Mutating a minibinder against Taupapillomavirus E6

The target was protein E6 from Taupapillomavirus, possibly a single domain of it: MAAVAPSSIGDLSRFFGKPATDIRLDCIFCGNYLTNADKISFDWKALCVVWRVGVPFGVCTKCCEARAHEDCIKHTSCTLESDGVEAFTGKHLSLVPVRCRWCLGLLTCAEKEFSRLRRDPLFLVRKCWRGTCSACLCKQE

The starting design was an 85-residue minibinder: MKLYYEFLEYYAELKEFFKKFKDLEEIDDDEADEYIFMMAFFKEAIEFLEELIKRDDVSEEEKEEAREILKEIKELFEEFLKENQ

Here is the predicted structure of the unmutated complex.
Amino acid sequence: MAAVAPSSIGDLSRFFGKPATDIRLDCIFCGNYLTNADKISFDWKALCVVWRVGVPFGVCTKCCEARAHEDCIKHTSCTLESDGVEAFTGKHLSLVPVRCRWCLGLLTCAEKEFSRLRRDPLFLVRKCWRGTCSACLCKQE
Amino acid sequence: MKLYYEFLEYYAELKEFFKKFKDLEEIDDDEADEYIFMMAFFKEAIEFLEELIKRDDVSEEEKEEAREILKEIKELFEEFLKENQ
């Protein structure tokens, strides 16, 4: 069932019958091949392969971070603290997906709880909430 | 029902997204951003519904509703990926 809709590099590996290290995938932004570290990062962030005219593309880590930052600057429609996000969505924060504004990684439940305790701004970017993951806290300065 | 009304908006957005990106031969950086970020959003919505079905604090009626919604979203998602493959 998952193989019918290949959206991760793991899915591509199963679809083509090759290990992920043998999957040659271009970054949609810079055109360079994804390194094995890029592939691991891509799937860890639960990002989706971009299919263009039957050709799959990924996003390298460097471009992912650059595009996430710019996208946050360009497309933020509102900024709220965690309690505000819960009021806005009608959902408990544990049920609201939040990605890092710097690296696009999904915040864990613990990271969302820390955002609440720190009273971090959460940004509504397009249709998704952005916060700051633990690894990127140093960038909030 | 609350879940049903959320699904109607979600489904409409998904269809508009797929319509925009159907048959594109070239996409610019802003379009690539939108594709990446919105596909991630839809994948997260699928995972949310899958988790909802497993929760002990969710009624069987809501779970059945979530199963129906999930089936429809997955079929649409799979059709889109098949068309672009």

All structures and binding effects here were predicted rather than measured, and they may be mistaken.

The first mutant combined E25R and Y35M. In the binder, loop residue E25 lay against the target's V53, while Y35, on the second helix, touched the target's V50 and hydrogen bonded to the backbone of W51. Computed binding went down, so the starting design remained the running best. R25 made a backbone hydrogen bond to the target's R52, and M35 kept the V50 contact but lost the bond to W51. Methionine has no hydroxyl to offer that strand, which may have mattered, though E25R could share the blame.

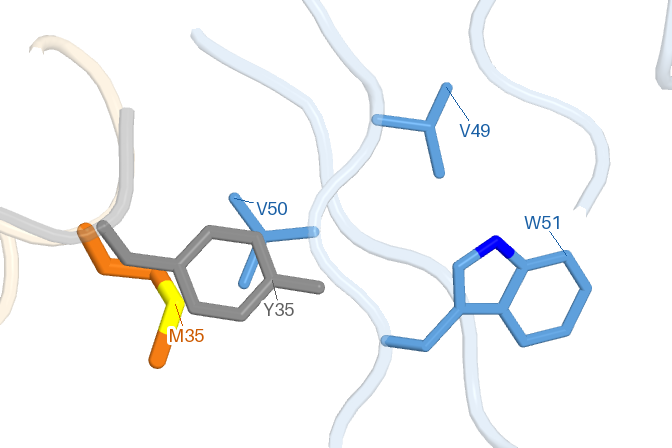
Y35M beside the target's V49, V50 and W51, with the old side chain in gray, the new one in orange and target residues in blue. Here and below, any dashes link polar atoms that lie close in one sampled model; the text counts only contacts that most of the models share.

M39H changed a second-helix methionine that rested on the target's C48. The calculation strongly disfavored it, and it was dropped. No reliable bound arrangement emerged, so there were no new contacts to read. A flexible, greasy methionine plausibly suited the cysteine better than a rigid, polar ring.

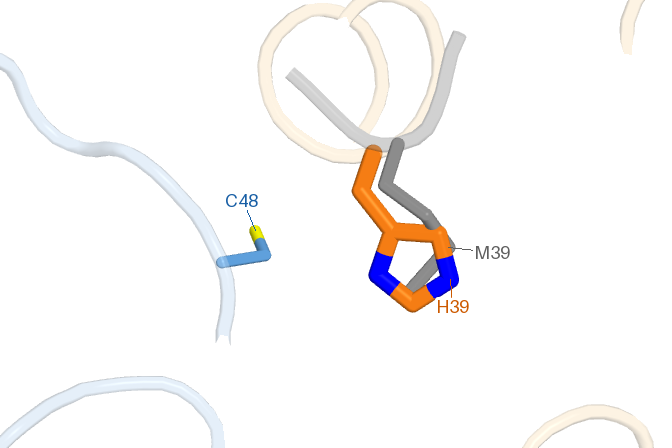
M39H with the target's C48.

Y10I replaced a tyrosine on the binder's first helix that had no consistent contact with the target. The modelled interface improved, and this mutant became the running best. I10 made no lasting contact either, and the binder's L81 left the target's A5. The contacts did not explain the gain, which may have come from how the binder's own helices fitted together.

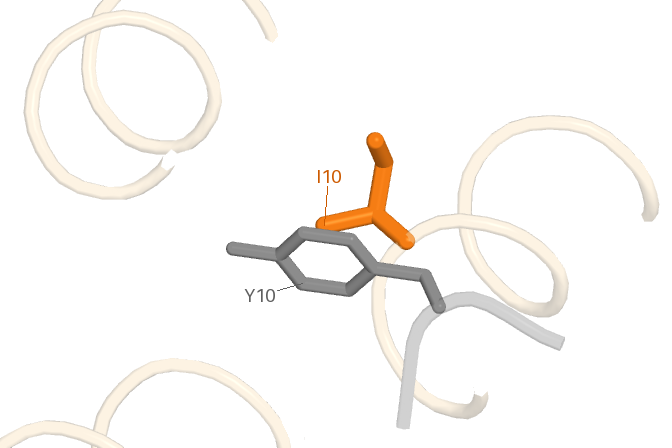
Y10I, with no target residue near enough to be drawn.

Early in the second helix, the binder's D30 formed a salt bridge with the target's K74, and the next mutant was D30F. It was less likely to bind than the running best, by the model, and was set aside. F30 found no stable partner, and the binder's E25 and D29 lost touch with the target's V53 and F29. The likely cost was giving up a charge pair for a hydrophobic ring with nothing to rest on.

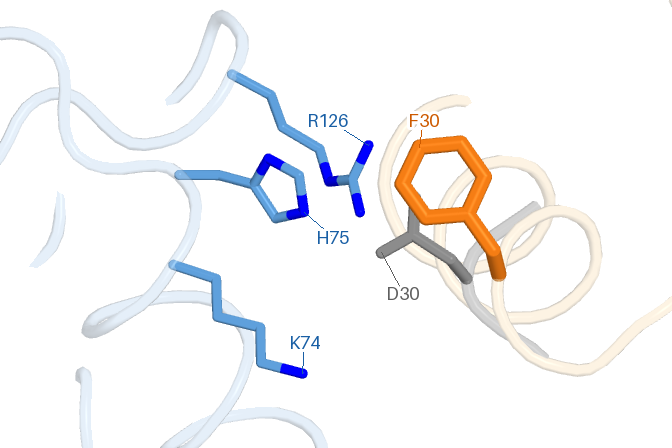
D30F with the target's K74, H75 and R126.

E34V altered a glutamate one turn further along, which leaned on the target's R126. Computed binding fell sharply, and the mutation was not kept. The model could no longer place the binder with any certainty. Valine removed a negative charge beside an arginine and is also a poor helix former, and either could have contributed.

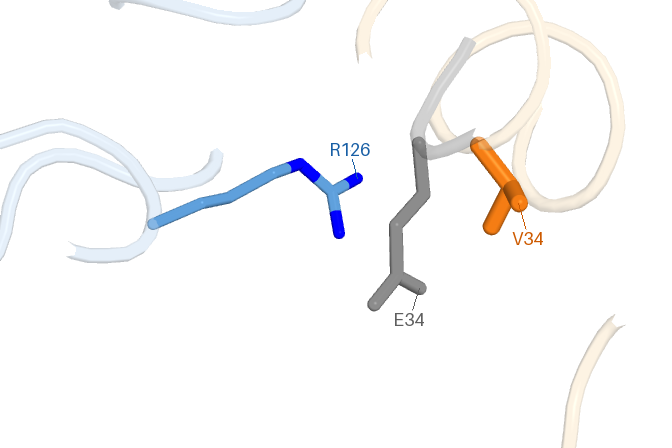
E34V with the target's R126.

F37L shrank a phenylalanine in the middle of the second helix that sat against the target's R67, A68, D71 and L104. The calculation had no real preference, and the running best stood. L37 held on to L104 and reached the target's R130, giving up the other partners. An aromatic ring was apparently not essential here, since a smaller nonpolar side chain served about as well.

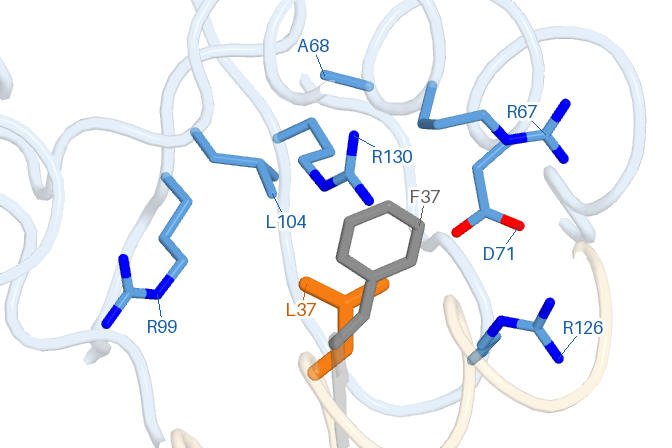
F37L among the target's R67, A68, D71, L104 and R130.

M38Y, A40H and R55L came together, all on the second helix. The binder's M38 lay along the target's R126 and K127, A40 only grazed A46, L47 and R99, and R55 just brushed L95. The set was predicted to destabilize the complex and was discarded. Y38 kept only K127, H40 pressed against the target's A46 and L106, and L55 had no consistent partner. The binder's D33, F37 and F41 also lost contacts, so the bulkier side chains may have nudged the helix out of place, but no single mutation could be blamed.

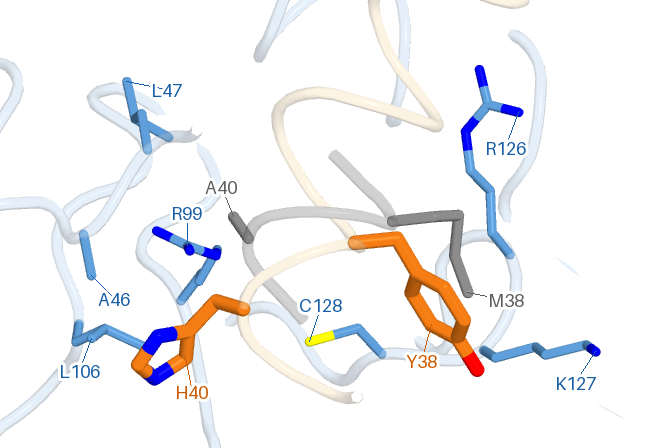
M38Y and A40H with the target's A46, L106, R126 and K127.

On the binder's third helix, L81A trimmed a leucine that touched the target's S7. Computed binding hardly moved, and the leucine stayed. A81 met the target's V4 instead, while the binder's Q85 slipped off W51. The target's N-terminal loop seemed to ask for no particular bulk at this position.

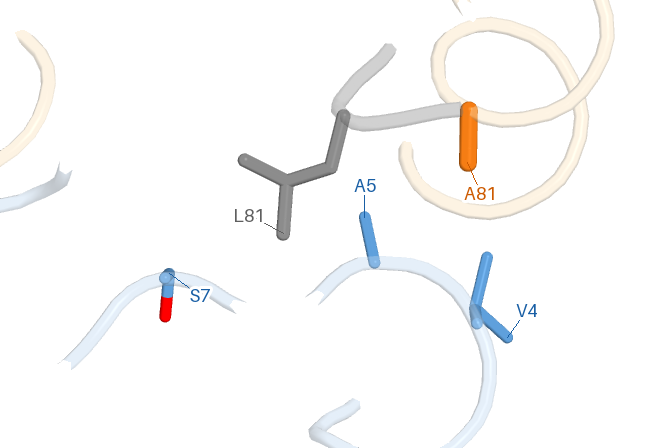
L81A with the target's V4, A5 and S7.

Another third-helix mutant carried E78D, L81F and K82D, at binder residues that touched the target's V4, S7 and A3, respectively. The modelled interface was about as good as before, and none of the three was adopted. F81 settled against the target's A5 and W51, D78 only skimmed A3 and V4, and D82 made no regular contact. Gains and losses may have cancelled, or this edge of the interface may simply have been forgiving.

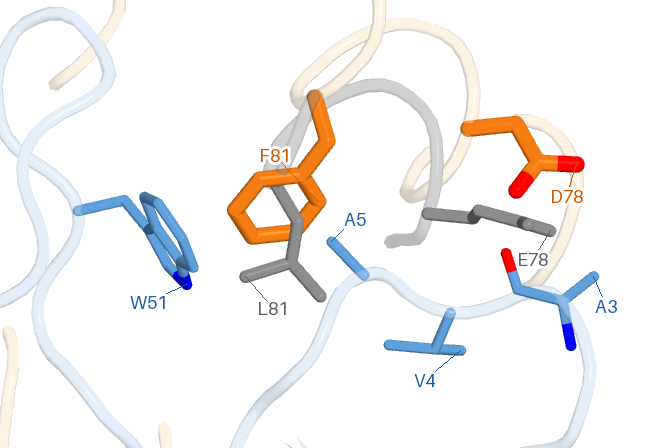
L81F and E78D with the target's A3, V4, A5 and W51, the old binder laid onto the new pose.

M1P was paired with E44D. The binder's first residue had no steady hold on the target, whereas E44, on the second helix, lay against the target's P97 and L106. The pair was favored by the calculation and became the running best. P1 likewise made no lasting contact, while D44 kept P97 and formed a salt bridge with the target's R99. The binder's E26 also paired with the target's R52, and R55 settled onto L95. The shorter acid may have positioned its charge better for R99, although its effect was not separated from that of the proline.

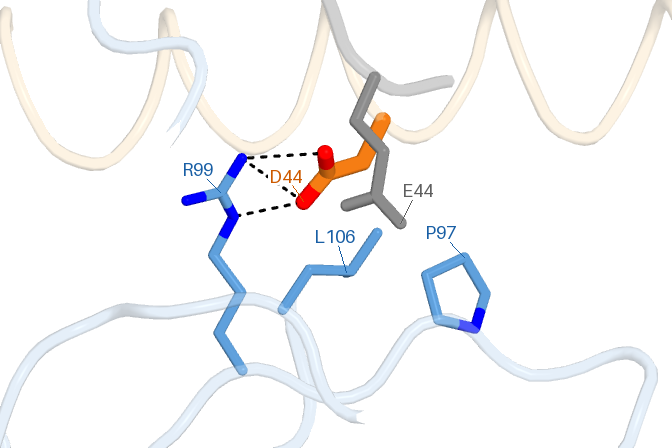
E44D with the target's P97, R99 and L106.

Next came D33E with F37Y. The binder's D33 touched the target's F29 and formed a salt bridge with R67, and F37 still sat against R67, A68, D71 and L104. By the model, this mutant was much less likely to bind, and it was rejected. E33 kept both partners but brought its negative charge close to the target's D71. Y37 retained D71 and L104, trading R67 and A68 for R126. Charge repulsion and an awkwardly placed hydroxyl were both plausible causes.

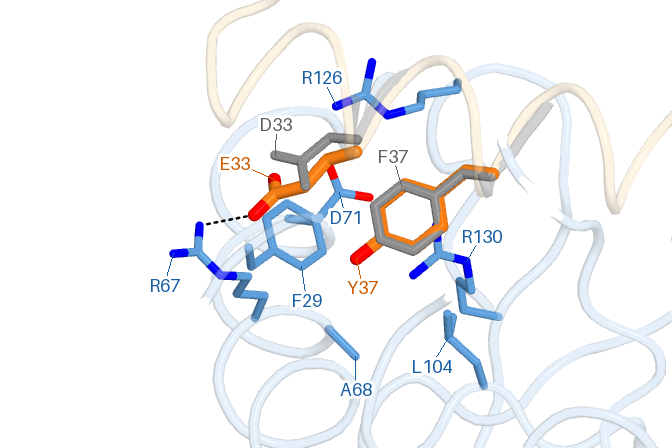
F37Y and D33E with the target's F29, R67, A68, D71, L104 and R126.

Y35W and F48L changed two aromatic residues of the second helix. Y35 rested on the target's V50, and F48 had only a glancing contact with the target's L95. The predicted stability of the complex was essentially unchanged, so the running best was retained. W35 stayed on V50 and hydrogen bonded to the backbone of the target's V49, while L48 remained at the fringe of L95. Like tyrosine, and unlike methionine, tryptophan combines a ring with a hydrogen bond donor, which may be why it was tolerated.

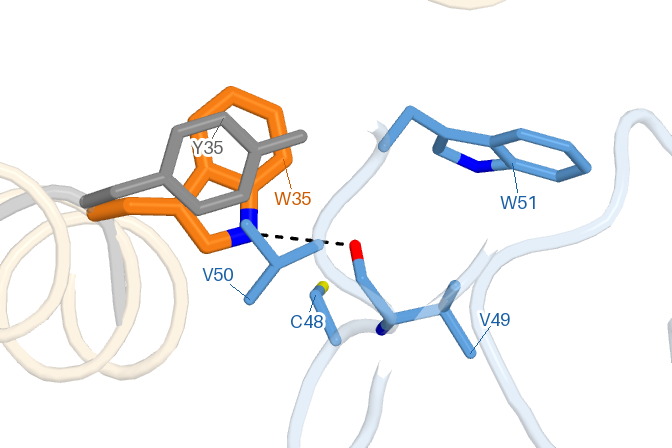
Y35W with the target's C48, V49, V50 and W51.

L24F enlarged a binder loop residue that had no consistent partner on the target. Computed binding stayed level, and the mutation was not carried forward. F24 did reach the target's R52, but this peripheral contact seemed to add little.

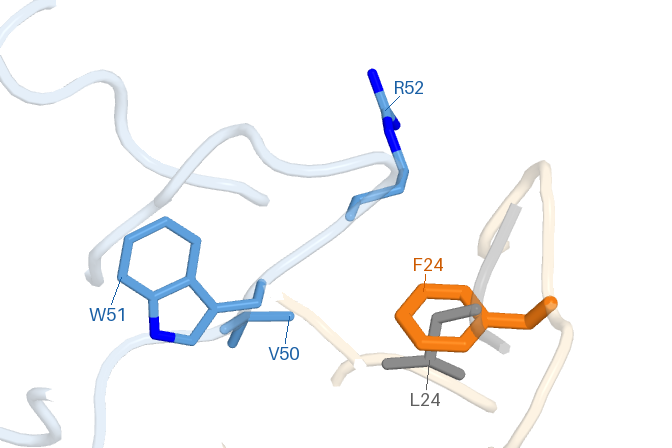
L24F with the target's V50, W51 and R52.

F37H was tried alongside N84V. The binder's F37 lay against the target's R67, A68, D71 and L104, while N84, at the end of the third helix, lightly touched the target's W51 and G54. The modelled interface deteriorated, and both were dropped. H37 hydrogen bonded to the target's D71 and R130 but lost the packing against L104, and the binder's D33 came close to the like charge of D71. V84 leaned on W51 and made a backbone hydrogen bond with G54. The new polar bonds perhaps failed to repay the lost nonpolar contact, though N84V was not tested alone.

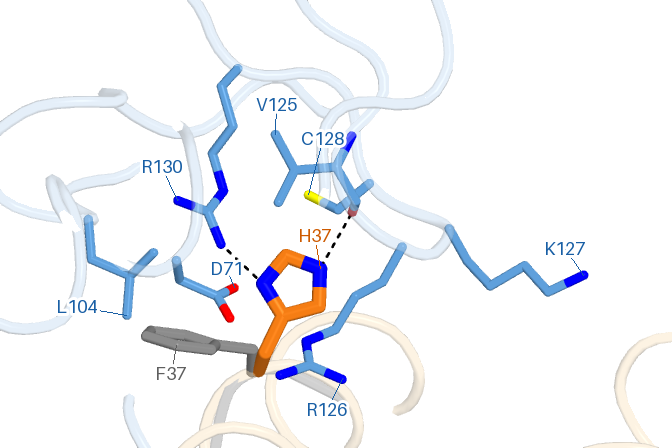
F37H with the target's D71, L104, R126 and R130.

L3Q, D29N and I36V made up the next mutant. L3, near the binder's N-terminus, had no regular target contact. On the second helix, D29 touched the target's F29, and I36 lay on the target's F29, V50 and V59. Computed binding went up, and all three entered the running best. Q3 made no lasting contact, N29 stayed on F29, and V36 kept F29 and V59 while releasing V50. Elsewhere, the binder's Y35 regained its hydrogen bond to the W51 backbone, and F48 and E51 reached the target's V96 and L95. A smaller side chain at 36 and a neutral one at 29 may have let the helix seat better, but the credit belonged to the group.

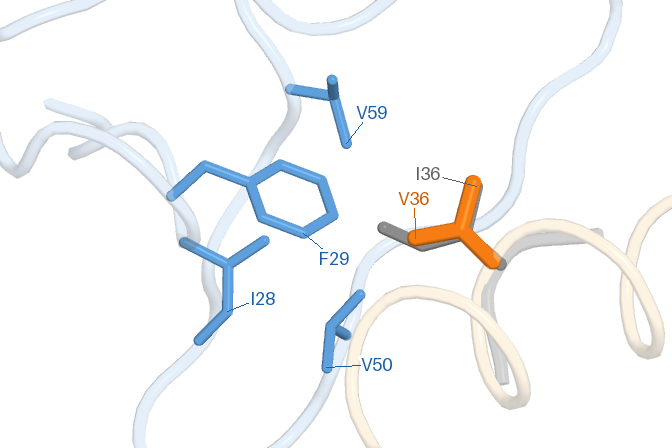
I36V with the target's I28, F29, V50 and V59.

L24E, N29D and F37Y were then combined. The binder's L24 had no steady partner, N29 touched the target's F29, and F37 occupied its site by R67, A68, D71 and L104. The mutant was predicted to destabilize the complex greatly and was not kept. E24 found no partner, D29 shifted to the target's R67, and the binder's V36 lost the target's F29. Y37 hydrogen bonded to the R67 backbone and touched D71, L104 and R126. Tyrosine at 37 had now appeared in two large declines, which cast suspicion on its hydroxyl without isolating it.

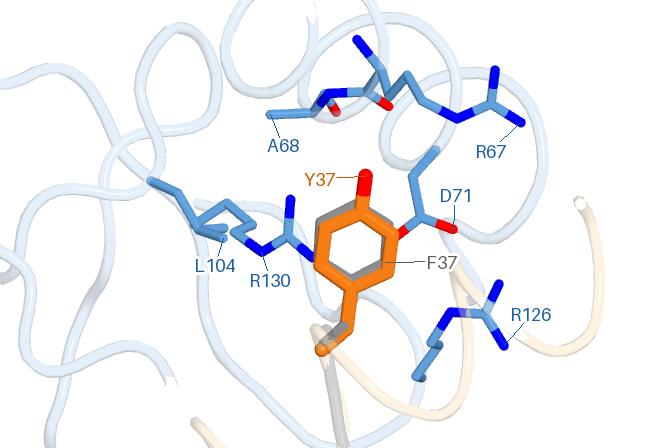
F37Y with the target's R67, A68, D71, L104 and R126.

E78K reversed the charge of a third-helix glutamate that, in the running best, hydrogen bonded to the backbone of the target's A5. The modelled interface deteriorated badly, and the glutamate stayed. K78 made no consistent contact, and the binder's L81 and N84 came away from the target's S7 and W51. Lysine cannot accept a hydrogen bond as a carboxylate can, so it probably let go of the target's N-terminal loop. The earlier aspartate, tolerated within a triple mutant, had at least kept the charge.

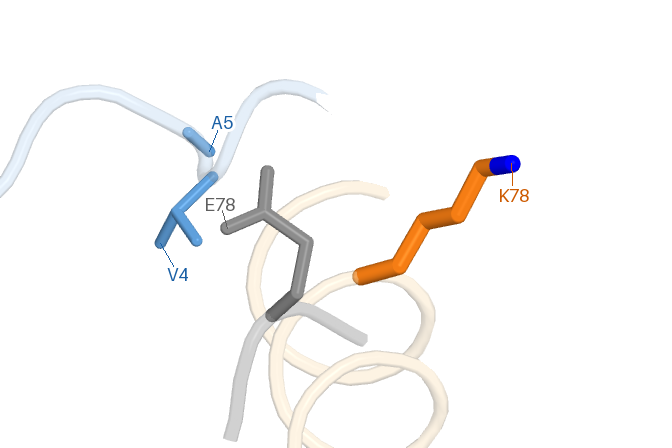
E78K with the target's V4 and A5.

M39H was tried again on the current running best, where the binder's M39 still rested on the target's C48. Computed binding dropped steeply, and the mutant was discarded. As before, the model gave no trustworthy placement, suggesting that the intervening mutations had not made histidine a better fit.

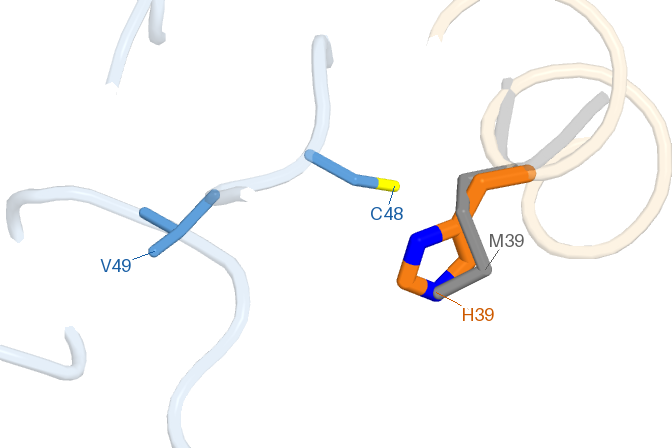
M39H with the target's C48 and V49.

M39H was also paired with N29D, changing the binder residues that touched the target's C48 and F29, respectively. The calculation disfavored the pair, though less severely than M39H alone, and the running best held. This time H39 did sit against C48, while D29 only grazed the target's F29 and R67, and the binder's E51 and L81 lost the target's L95 and S7. Histidine could evidently be accommodated but seemed a poorer partner than methionine. The contacts did not reveal why N29D softened the loss.

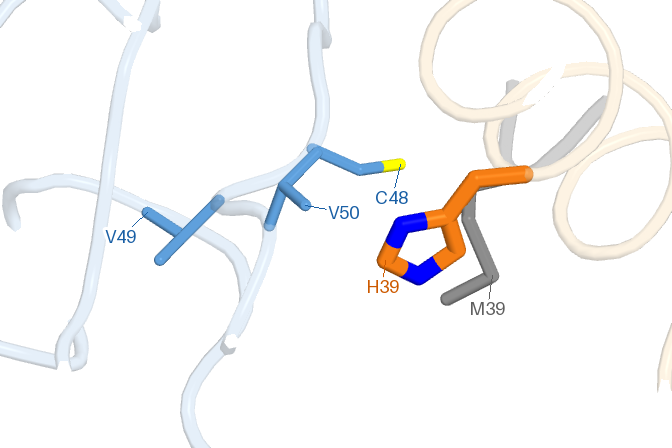
M39H with the target's C48, V49 and V50.

The best design overall carried M1P, L3Q, Y10I, D29N, I36V and E44D. By the model it was far more likely to bind than the starting design, and its interface was predicted with confidence.

Its sequence was: PKQYYEFLEIYAELKEFFKKFKDLEEIDNDEADEYVFMMAFFKDAIEFLEELIKRDDVSEEEKEEAREILKEIKELFEEFLKENQ

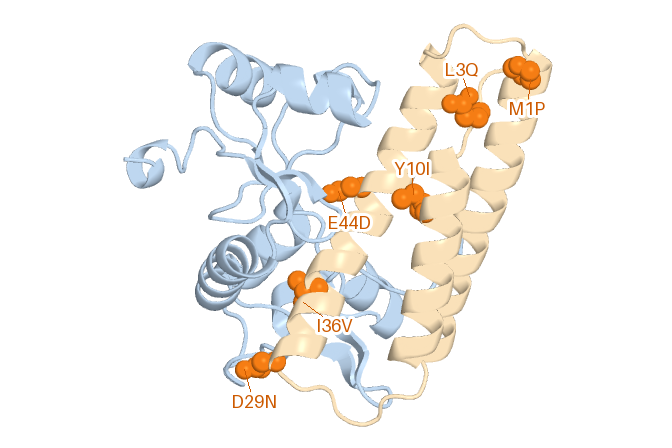
The whole final complex, with the target in pale blue, the binder in pale orange and the side chains that differ from the start as orange spheres.

For this target, the predictions favored a binder whose second helix carried most of the interface through well-fitted nonpolar side chains. That meant methionine at 39 against the target's C48, phenylalanine or leucine at 37 against L104, and valine or isoleucine at 36 against F29 and V59, with valine in the best design. At binder position 35, an aromatic hydrogen bond donor suited the target's V50 and the neighboring backbone. Further along, the binder's F48 lay against the target's L95, V96, P97 and L106.

Around this core, the predictions favored acids facing the target's basic residues: D30 near K74, D33 at R67, E34 near R126 and D44 at R99. On the third helix, the binder's E78 appeared to anchor the target's N-terminal backbone. Binder positions 24 and 81 were permissive, and isoleucine at 10 helped computed binding without any steady target contact.

The changes to avoid, by the model, were histidine at 39, lysine at 78, phenylalanine at 30 and valine at 34. Polar rings at 37, a longer acid at 33 near the target's D71, and added bulk at 38 and 40 also looked unfavorable, although these were seen only in combination with other mutations.